A tryptophan set in a surface loop is the landmark of this site on the target, a secondary thiamine-phosphate synthase enzyme. An 86-residue helical minibinder gathers several hydrophobic side chains around it and lays its first helix across the polar surface nearby. All structures and binding effects here are model predictions, and experiments might show otherwise.

Target sequence: MRQATGELVVATRRQGLHEITRDVADWLDAQGIATGVLTLFCRHTSASLTVNENAAPAVRRDLERWIARVAPESRDYEHDDEGPDDMPAHLRTAMTDVSLSIPIVAGAMALGTWQGVYLFEHRTAPHRRRVVMHVMGE

Starting binder: QSEDEEEEDRQQDYLLLRVVRDARARNPALAGANPDNEAGMRAIIYFMAQIGPDGEPISAADPRAQRVYAHFLGAWRRLMRRRRQQ

A model of the two together, with the target as the first chain:
Amino acid sequence: MRQATGELVVATRRQGLHEITRDVADWLDAQGIATGVLTLFCRHTSASLTVNENAAPAVRRDLERWIARVAPESRDYEHDDEGPDDMPAHLRTAMTDVSLSIPIVAGAMALGTWQGVYLFEHRTAPHRRRVVMHVMGE
Amino acid sequence: QSEDEEEEDRQQDYLLLRVVRDARARNPALAGANPDNEAGMRAIIYFMAQIGPDGEPISAADPRAQRVYAHFLGAWRRLMRRRRQQ
């Protein structure tokens, strides 16, 4: 049984989904684990993770529009002193994943063909987002 | 060429490799299809486009399959052009 940890820094330039599938896969390949589990953890309260379809760009735009409708900017939030996009970002983060657990089978993430791994940036300004990666297996 | 477009290309190129791998794993008849030429890659993408977003089979005539086919063939052609320029 072996373990490894790493950190991916994702430079985001806008709100929305930023695919990180290849970056995670490249790190995982270097660890040489054939069978095991990969954990991703987003170290932020205003960005999150998701696994979703990466074969149709319209899916990303529709998801981005949908989450903005569900957790919009509003003057009604009690927490309102960090800018208009701050409380919405916390809500959107709460509605999505802070971590992902992805099985490793035959040396690769057990993703379906059309699944991509995304960092979901909820703030409007550029950020540097840290995603911890932990793998355990053989 | 923006940084976003370069990043999209990197992720798309990786997805193309995964499409080839998955097609060959699912369909042994595609083991001989050469993804470095258009005829081989067309056969691979045609097969994989009939796998719906949740893994369900869909017809090649389904508009969803047609959009996936066109999208990945376009991505593959862009990759081949970049390789020829190197």
């Amino acid at each position: 049984m072996r373990q490894a940890t790493g950190e991916l820094v994702v430079a985001t330039r806008r709100q929305g989904l930023h695919e990180i599938t290849r970056d995670v896969a490249d790190w995982l390949d270097a660890q040489g684990i054939a069978t095991g589990v990969l954990t991703l953890f987003c170290r932020h309260t205003s960005a999150s993770l998701t696994v979703n379809e990466n074969a149709a760009p319209a899916v990303r735009r529709d998801l981005e529009r949908w989450i903005a409708r569900v957790a919009p900017e509003s003057r009604d939030y009690e927490h309102d002193d960090e800018g208009p996009d701050d409380m919405p970002a916390h809500l959107r983060t709460a509605m999505t994943d802070v971590s992902l657990s992805i099985p490793i089978v035959a040396g690769a993430m057990a993703l379906g063909t059309w699944q991509g791994v995304y960092l979901f940036e909820h703030r409007t300004a550029p950020h540097r987002r840290r995603v911890v990666m932990h793998v355990m297996g053989e | 060429q923006s940084e976003d477009e370069e990043e999209e290309d990197r992720q798309q190129d990786y997805l193309l490799l995964r499409v080839v791998r998955d097609a060959r794993a699912r369909n042994p008849a595609l083991a001989g299809a050469n993804p470095d030429n258009e005829a081989g890659m067309r056969a691979i993408i045609y097969f994989m486009a009939q796998i719906g977003p949740d893994g369900e089979p869909i017809s090649a005539a389904d508009p969803r399959a047609q959009r996936v086919y066109a999208h990945f063939l376009g991505a593959w052609r862009r990759l081949m052009r970049r390789r020829r320029q190197q």

The tryptophan is target W114, surrounded by binder V19, M48, V68 and F72. Along the binder's first helix, E7, R10, Q11 and Y14 face the target stretch from E19 to A25, L15 rests on target N54, and R18 and D22 reach the tryptophan's loop. Each design is made from the best so far, the incumbent, and compared with it.

## Design 1: R18D

Swap in R18D and the binder is predicted to bind about like the incumbent. In the first helix, R18 hydrogen-bonds to the backbone of target G112, T113 and Q115. Aspartate gives that up for a salt bridge with target R22, while binder R26 picks up target T113. Gains and losses may cancel, and the mutation is not kept.

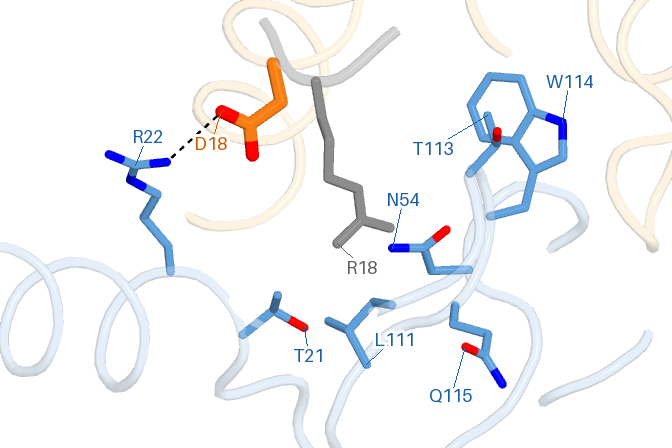
R18D, with the old side chain in gray, the new one in orange, and target residues including R22, T113 and Q115 in blue. Throughout, dashed lines are the polar contacts of just the one model drawn; the description keeps to bonds found in a majority of the models.

## Design 2: R10D

If R10D is introduced, the computed verdict is essentially no change. Binder R10 pairs with target D23 but sits near the like charge of target R22, and aspartate pairs with R22 instead. With opposite charges side by side, this patch apparently offers a partner to either sign. R10 stays.

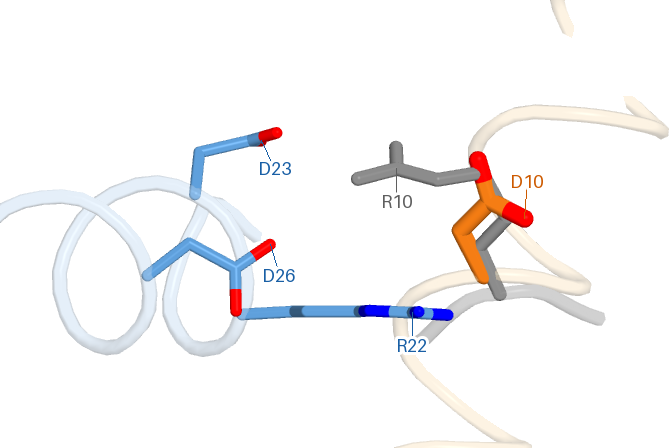
R10D beside target R22, D23 and D26.

## Design 3: E7Q+R18Y

With E7Q+R18Y in place, the target is expected to be engaged about as well as by the incumbent. Glutamine removes a negative charge near target D23 but makes only glancing contact. Tyrosine lies against target T113 and bonds to its backbone, losing the arginine's other links to that loop. Neither is retained.

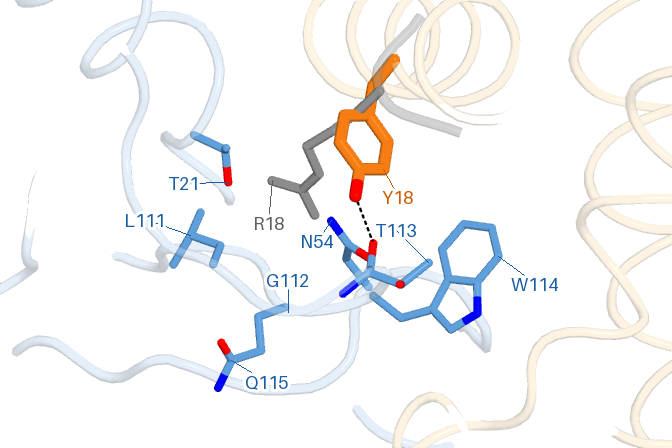
R18Y against the target stretch from L111 to Q115.

## Design 4: Q11Y+D22S

The prediction for Q11Y+D22S is strongly affinity-reducing. Binder Q11 normally hydrogen-bonds to the backbone of target E19, T21 and R22 and also to D23, while binder D22 bonds to target T113. The mutant cannot be placed reliably, so its contacts are unknown. A bulky ring disrupting the glutamine's network is a plausible cause, but the two effects cannot be separated. The incumbent stands.

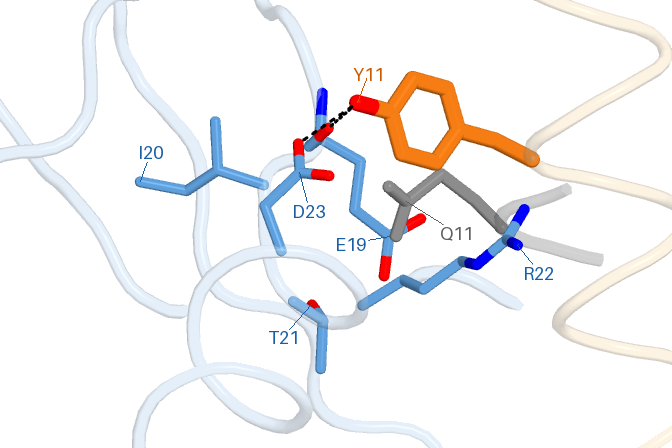
Q11Y with target residues E19 through D23.

## Design 5: E7L+R10M

Swap in E7L+R10M and modelled binding ends up much as before. Leucine only grazes target R13. Methionine keeps the main-chain hydrogen bond to target R22, shedding both the repulsion from that residue and the salt bridge to target D23. Removing these charges together brings no evident benefit, and the pair is dropped.

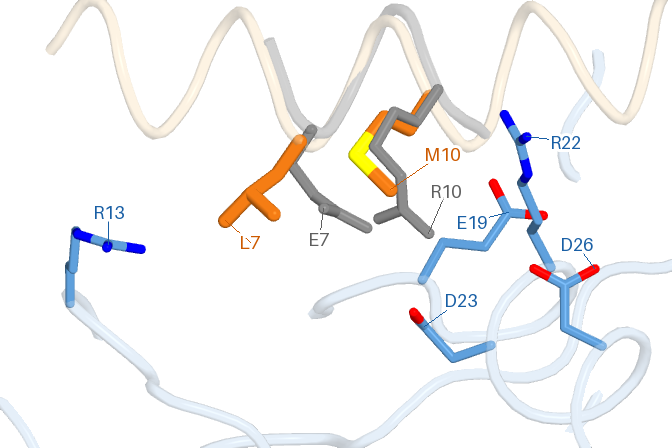
E7L and R10M near target R13, E19, R22 and D23.

## Design 6: E7N

If E7N is introduced, the predicted verdict is a large improvement. The glutamate held a negative charge near target D23, whereas asparagine is neutral and hydrogen-bonds to the backbone of target E19. Glutamine and leucine also removed the charge without a gain, albeit alongside other mutations, so the short amide's fit to that backbone probably matters. E7N is carried forward.

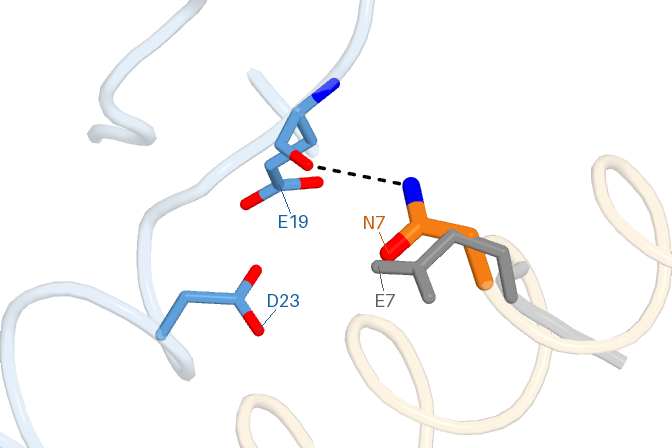
E7N beside target E19 and D23.

## Design 7: Y14I

With Y14I in place, the target is engaged far worse in the model. The tyrosine spreads across target T21, R22 and A25, but isoleucine reaches only R22. A broad ring seems to cover this helical surface in a way a short, branched side chain cannot. A new bond from binder Q12 to the backbone of target N54 does not compensate, and Y14 stays.

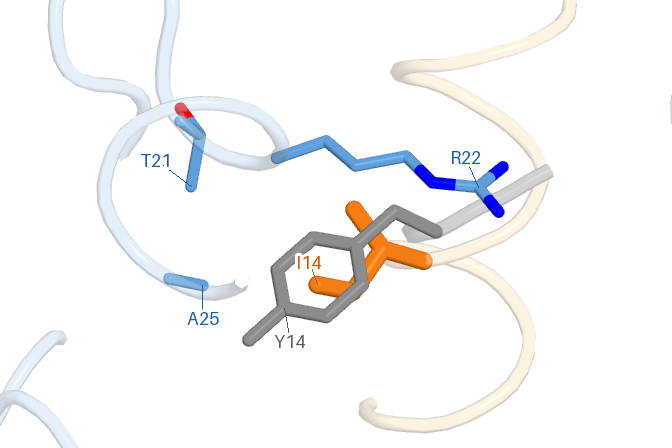
Y14I facing target T21, R22 and A25.

## Design 8: D4E+I51M

D4E+I51M is computed to be affinity-neutral. Near the binder's N-terminus, D4 only brushes target R13 and R14, and the longer glutamate forms a salt bridge with R14. In a binder loop, I51 loses its faint contact with target W114 on becoming methionine. Binder V19 and M48 also leave that ring as V68 moves in. This rearrangement yields no net gain and is set aside.

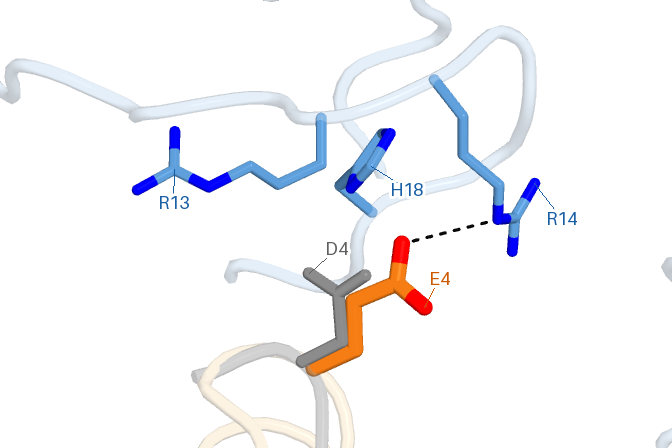
D4E near target R13, R14 and H18.

## Design 9: N7D

Swap in N7D and the result is a weaker predicted binder. The hydrogen bond to the backbone of target E19 gives way to a salt bridge with target R13. Aspartate has nearly the shape of asparagine, so the likely trouble is chemical: it lacks the amide's hydrogen-bond donor and returns negative charge to an acidic neighborhood. N7 remains.

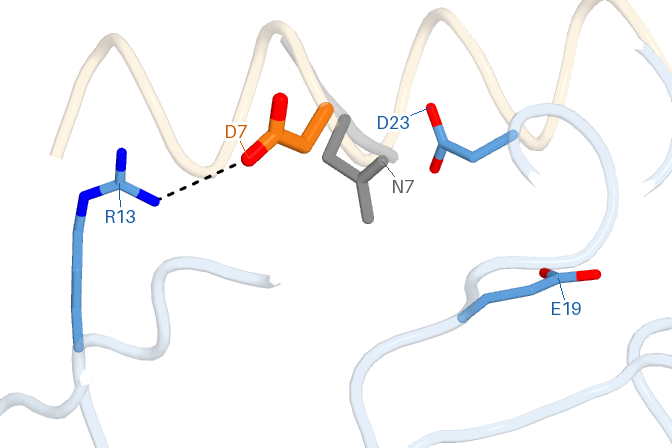
N7D among target R13, E19 and D23.

## Design 10: Q11H+D13E

If Q11H+D13E is introduced, binding is expected to suffer. Histidine keeps the bonds to the backbone of target T21 and R22 but loses those to E19 and D23. Binder position 13 goes from skimming target R22 to forming a salt bridge with it. The thinner network at position 11 is the likelier cause, although neither mutation is tested alone. Both are discarded.

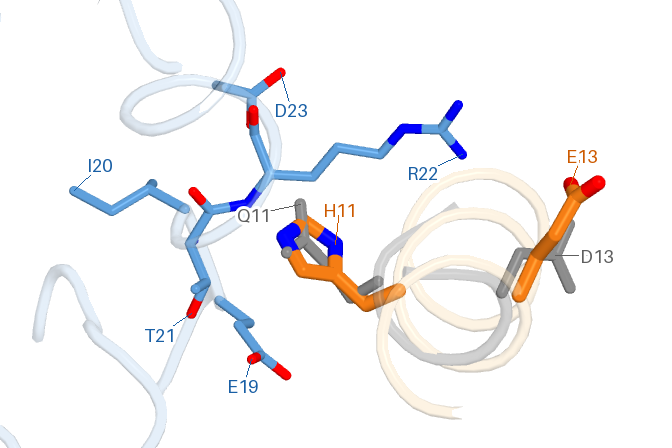
Q11H and D13E along target residues E19 through D23.

## Design 11: L15T

With L15T in place, the target is predicted to be engaged better than by the incumbent. Leucine merely leans on the polar target N54, while threonine hydrogen-bonds to it. In the binder's third helix, R64 gains a salt bridge with target E53 and V68 settles against target W114. A small hydroxyl-bearing residue probably suits N54 and may let that helix seat more closely. L15T joins E7N.

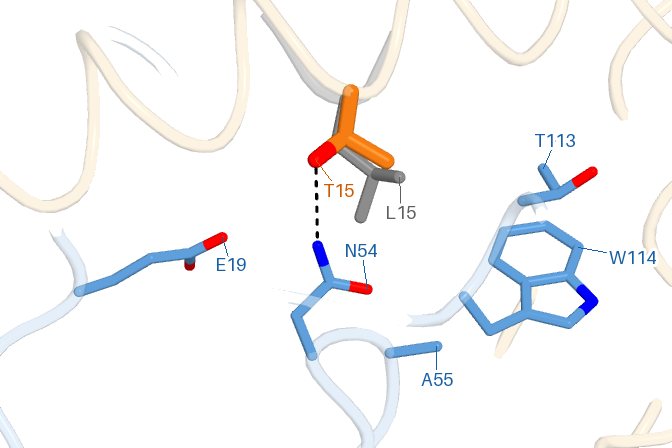
L15T with target N54, A55 and W114.

## Design 12: I51M

On its own, I51M is modelled as affinity-reducing. In this incumbent the main chain of I51 hydrogen-bonds to target W114. Methionine makes no lasting target contact, and the bridge from binder R64 to target E53 also goes. Isoleucine may help position the loop, which could explain why the change was tolerated alongside D4E, when I51 had little contact to lose. I51 is kept.

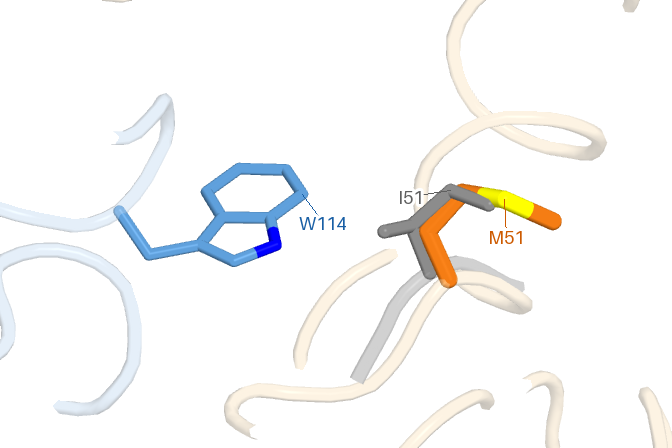
I51M beside target W114.

## Design 13: R18M

Swap in R18M and computed binding stays level with the incumbent. The arginine lies against target L111 and bonds to the backbone of G112, T113 and Q115, while methionine holds on to none of them. Binder R64 again loses target E53. The contacts do not explain why this costs so little, though it echoes the earlier tolerance at position 18. The incumbent is unchanged.

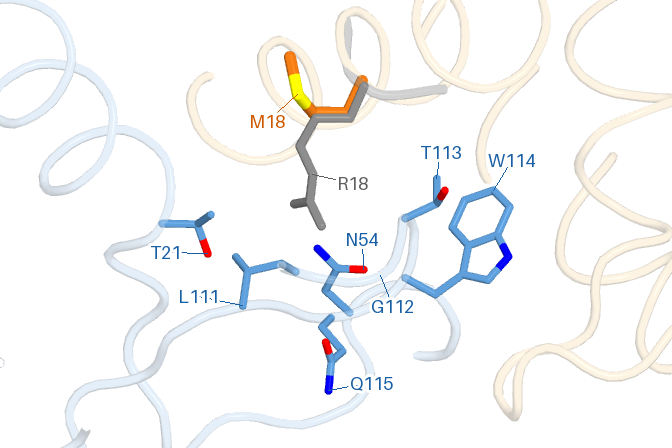
R18M near target L111, G112, T113 and Q115.

## Design 14: V19I+R67E

If V19I+R67E is introduced, the modelled verdict is improvement. Isoleucine maintains the valine's contact with target W114 using a slightly larger side chain. In the third helix, R67 had no stable partner, whereas glutamate nestles against target A56 and P57 and bonds to the backbone of A58. Exposed backbone amides at the start of a helix generally welcome a carboxylate, but the gain belongs to the pair, and both are carried forward.

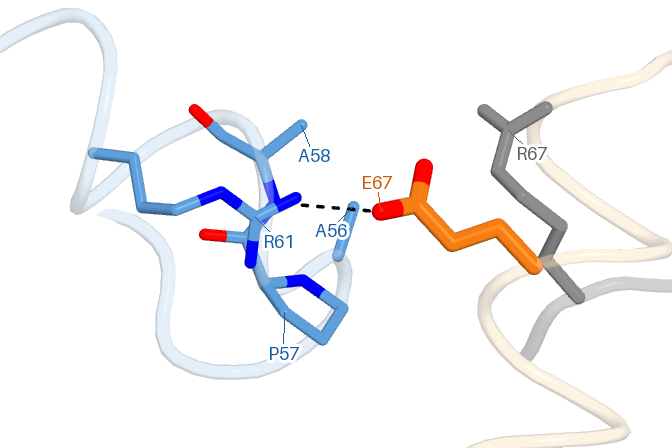
R67E with target A56, P57, A58 and R61.

## Design 15: D22R

With D22R in place, predicted engagement of the target is about the same. The new arginine preserves the aspartate's hydrogen bond to target T113, lies along that residue and reaches the backbone of target L111. Meanwhile binder R18 and M48 lose contacts with T113, so the newcomer may simply take over from its neighbors. D22 stays.

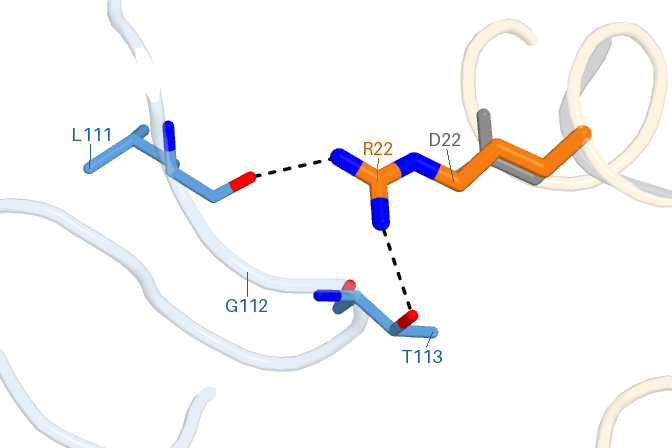
D22R beside target L111, G112 and T113.

## Design 16: N7Q+R64S

The prediction for N7Q+R64S is affinity-reducing. By now N7 also rests against target H18 and hydrogen-bonds to it. Glutamine retains the bond to the backbone of target E19 but trades H18 for D23, and serine loses the salt bridge to target E53. That bridge disappeared without penalty under R18M, which points tentatively to the longer amide. Neither mutation is adopted.

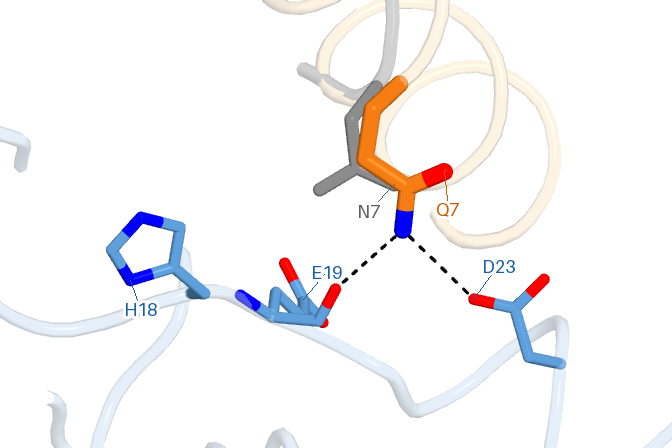
N7Q among target H18, E19 and D23.

## Design 17: T15Y

Swap in T15Y and the binder is expected to end up weaker. Tyrosine still hydrogen-bonds to target N54, presses against it and reaches the backbone of target Q115 and G116. Binder R18 and M48 lose contacts with target T113, but D22R showed the same losses harmlessly, so the contacts give no clear explanation. Bulk may be the problem, since leucine also trails threonine. T15 remains.

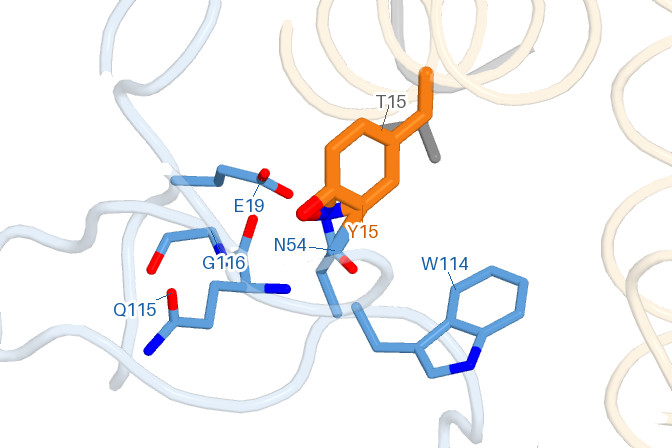
T15Y near target N54, W114, Q115 and G116.

## Design 18: R26Q

If R26Q is introduced, no real change in binding is predicted. Late in the first helix, R26 only skims target T113, and glutamine makes no persistent contact. There seems to be little to lose at this edge of the interface, and the incumbent holds.

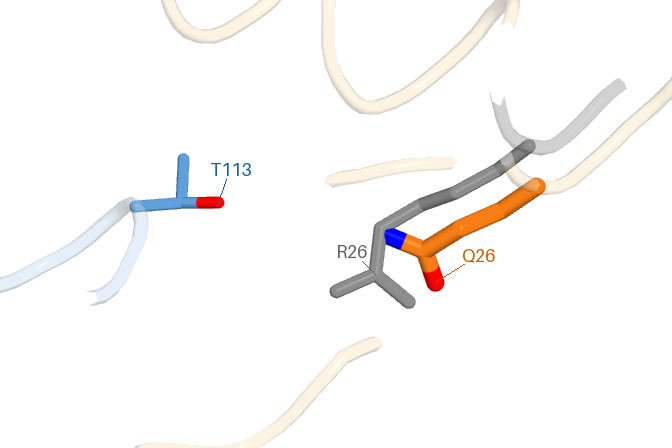
R26Q near target T113.

## The best design

The best design carries E7N+L15T+V19I+R67E. It is predicted to bind far better than the start, and its interface is modelled with confidence.

Final binder: QSEDEENEDRQQDYTLLRIVRDARARNPALAGANPDNEAGMRAIIYFMAQIGPDGEPISAADPRAQEVYAHFLGAWRRLMRRRRQQ

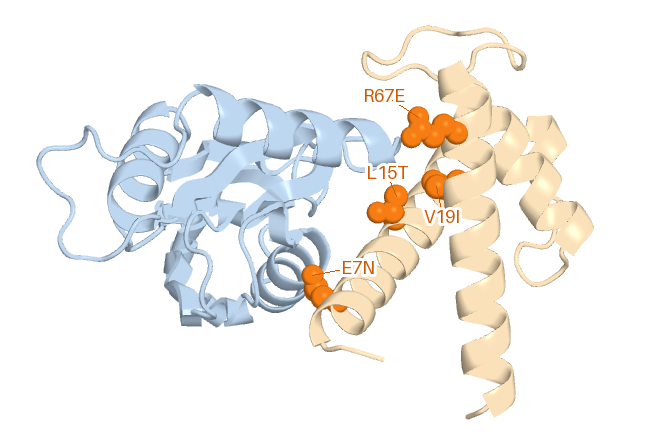
The whole final complex, with the target in pale blue, the binder in pale orange and the side chains that differ from the start as orange spheres.

## What this target wants

The predictions favor a first helix with neutral polar side chains of well-matched length: asparagine at binder position 7 for target H18 and the E19 backbone, and threonine at 15 for target N54. Glutamine at 11 appears to suit the target stretch from E19 to D23, though it was only replaced in paired mutations. Position 14 favors tyrosine's broad ring over target T21, R22 and A25.

Around target W114, the favored arrangement is a hydrophobic cradle of binder I19, M48, V68 and F72, with I51 supplying a main-chain hydrogen bond. Of these, M48, V68 and F72 were never varied, so their support is structural only. Glutamate at binder position 67, facing the backbone of target A58, is favored together with I19.

Binder positions 10, 18 and 26 tolerate the substitutions tried, as position 22 does arginine, and an added salt bridge is no guarantee of better predicted binding. The models argue against an acid at 7, a ring at 11, a bulky residue at 15, trading the tyrosine at 14 for a small branched side chain, and methionine at 51 once that loop is engaged.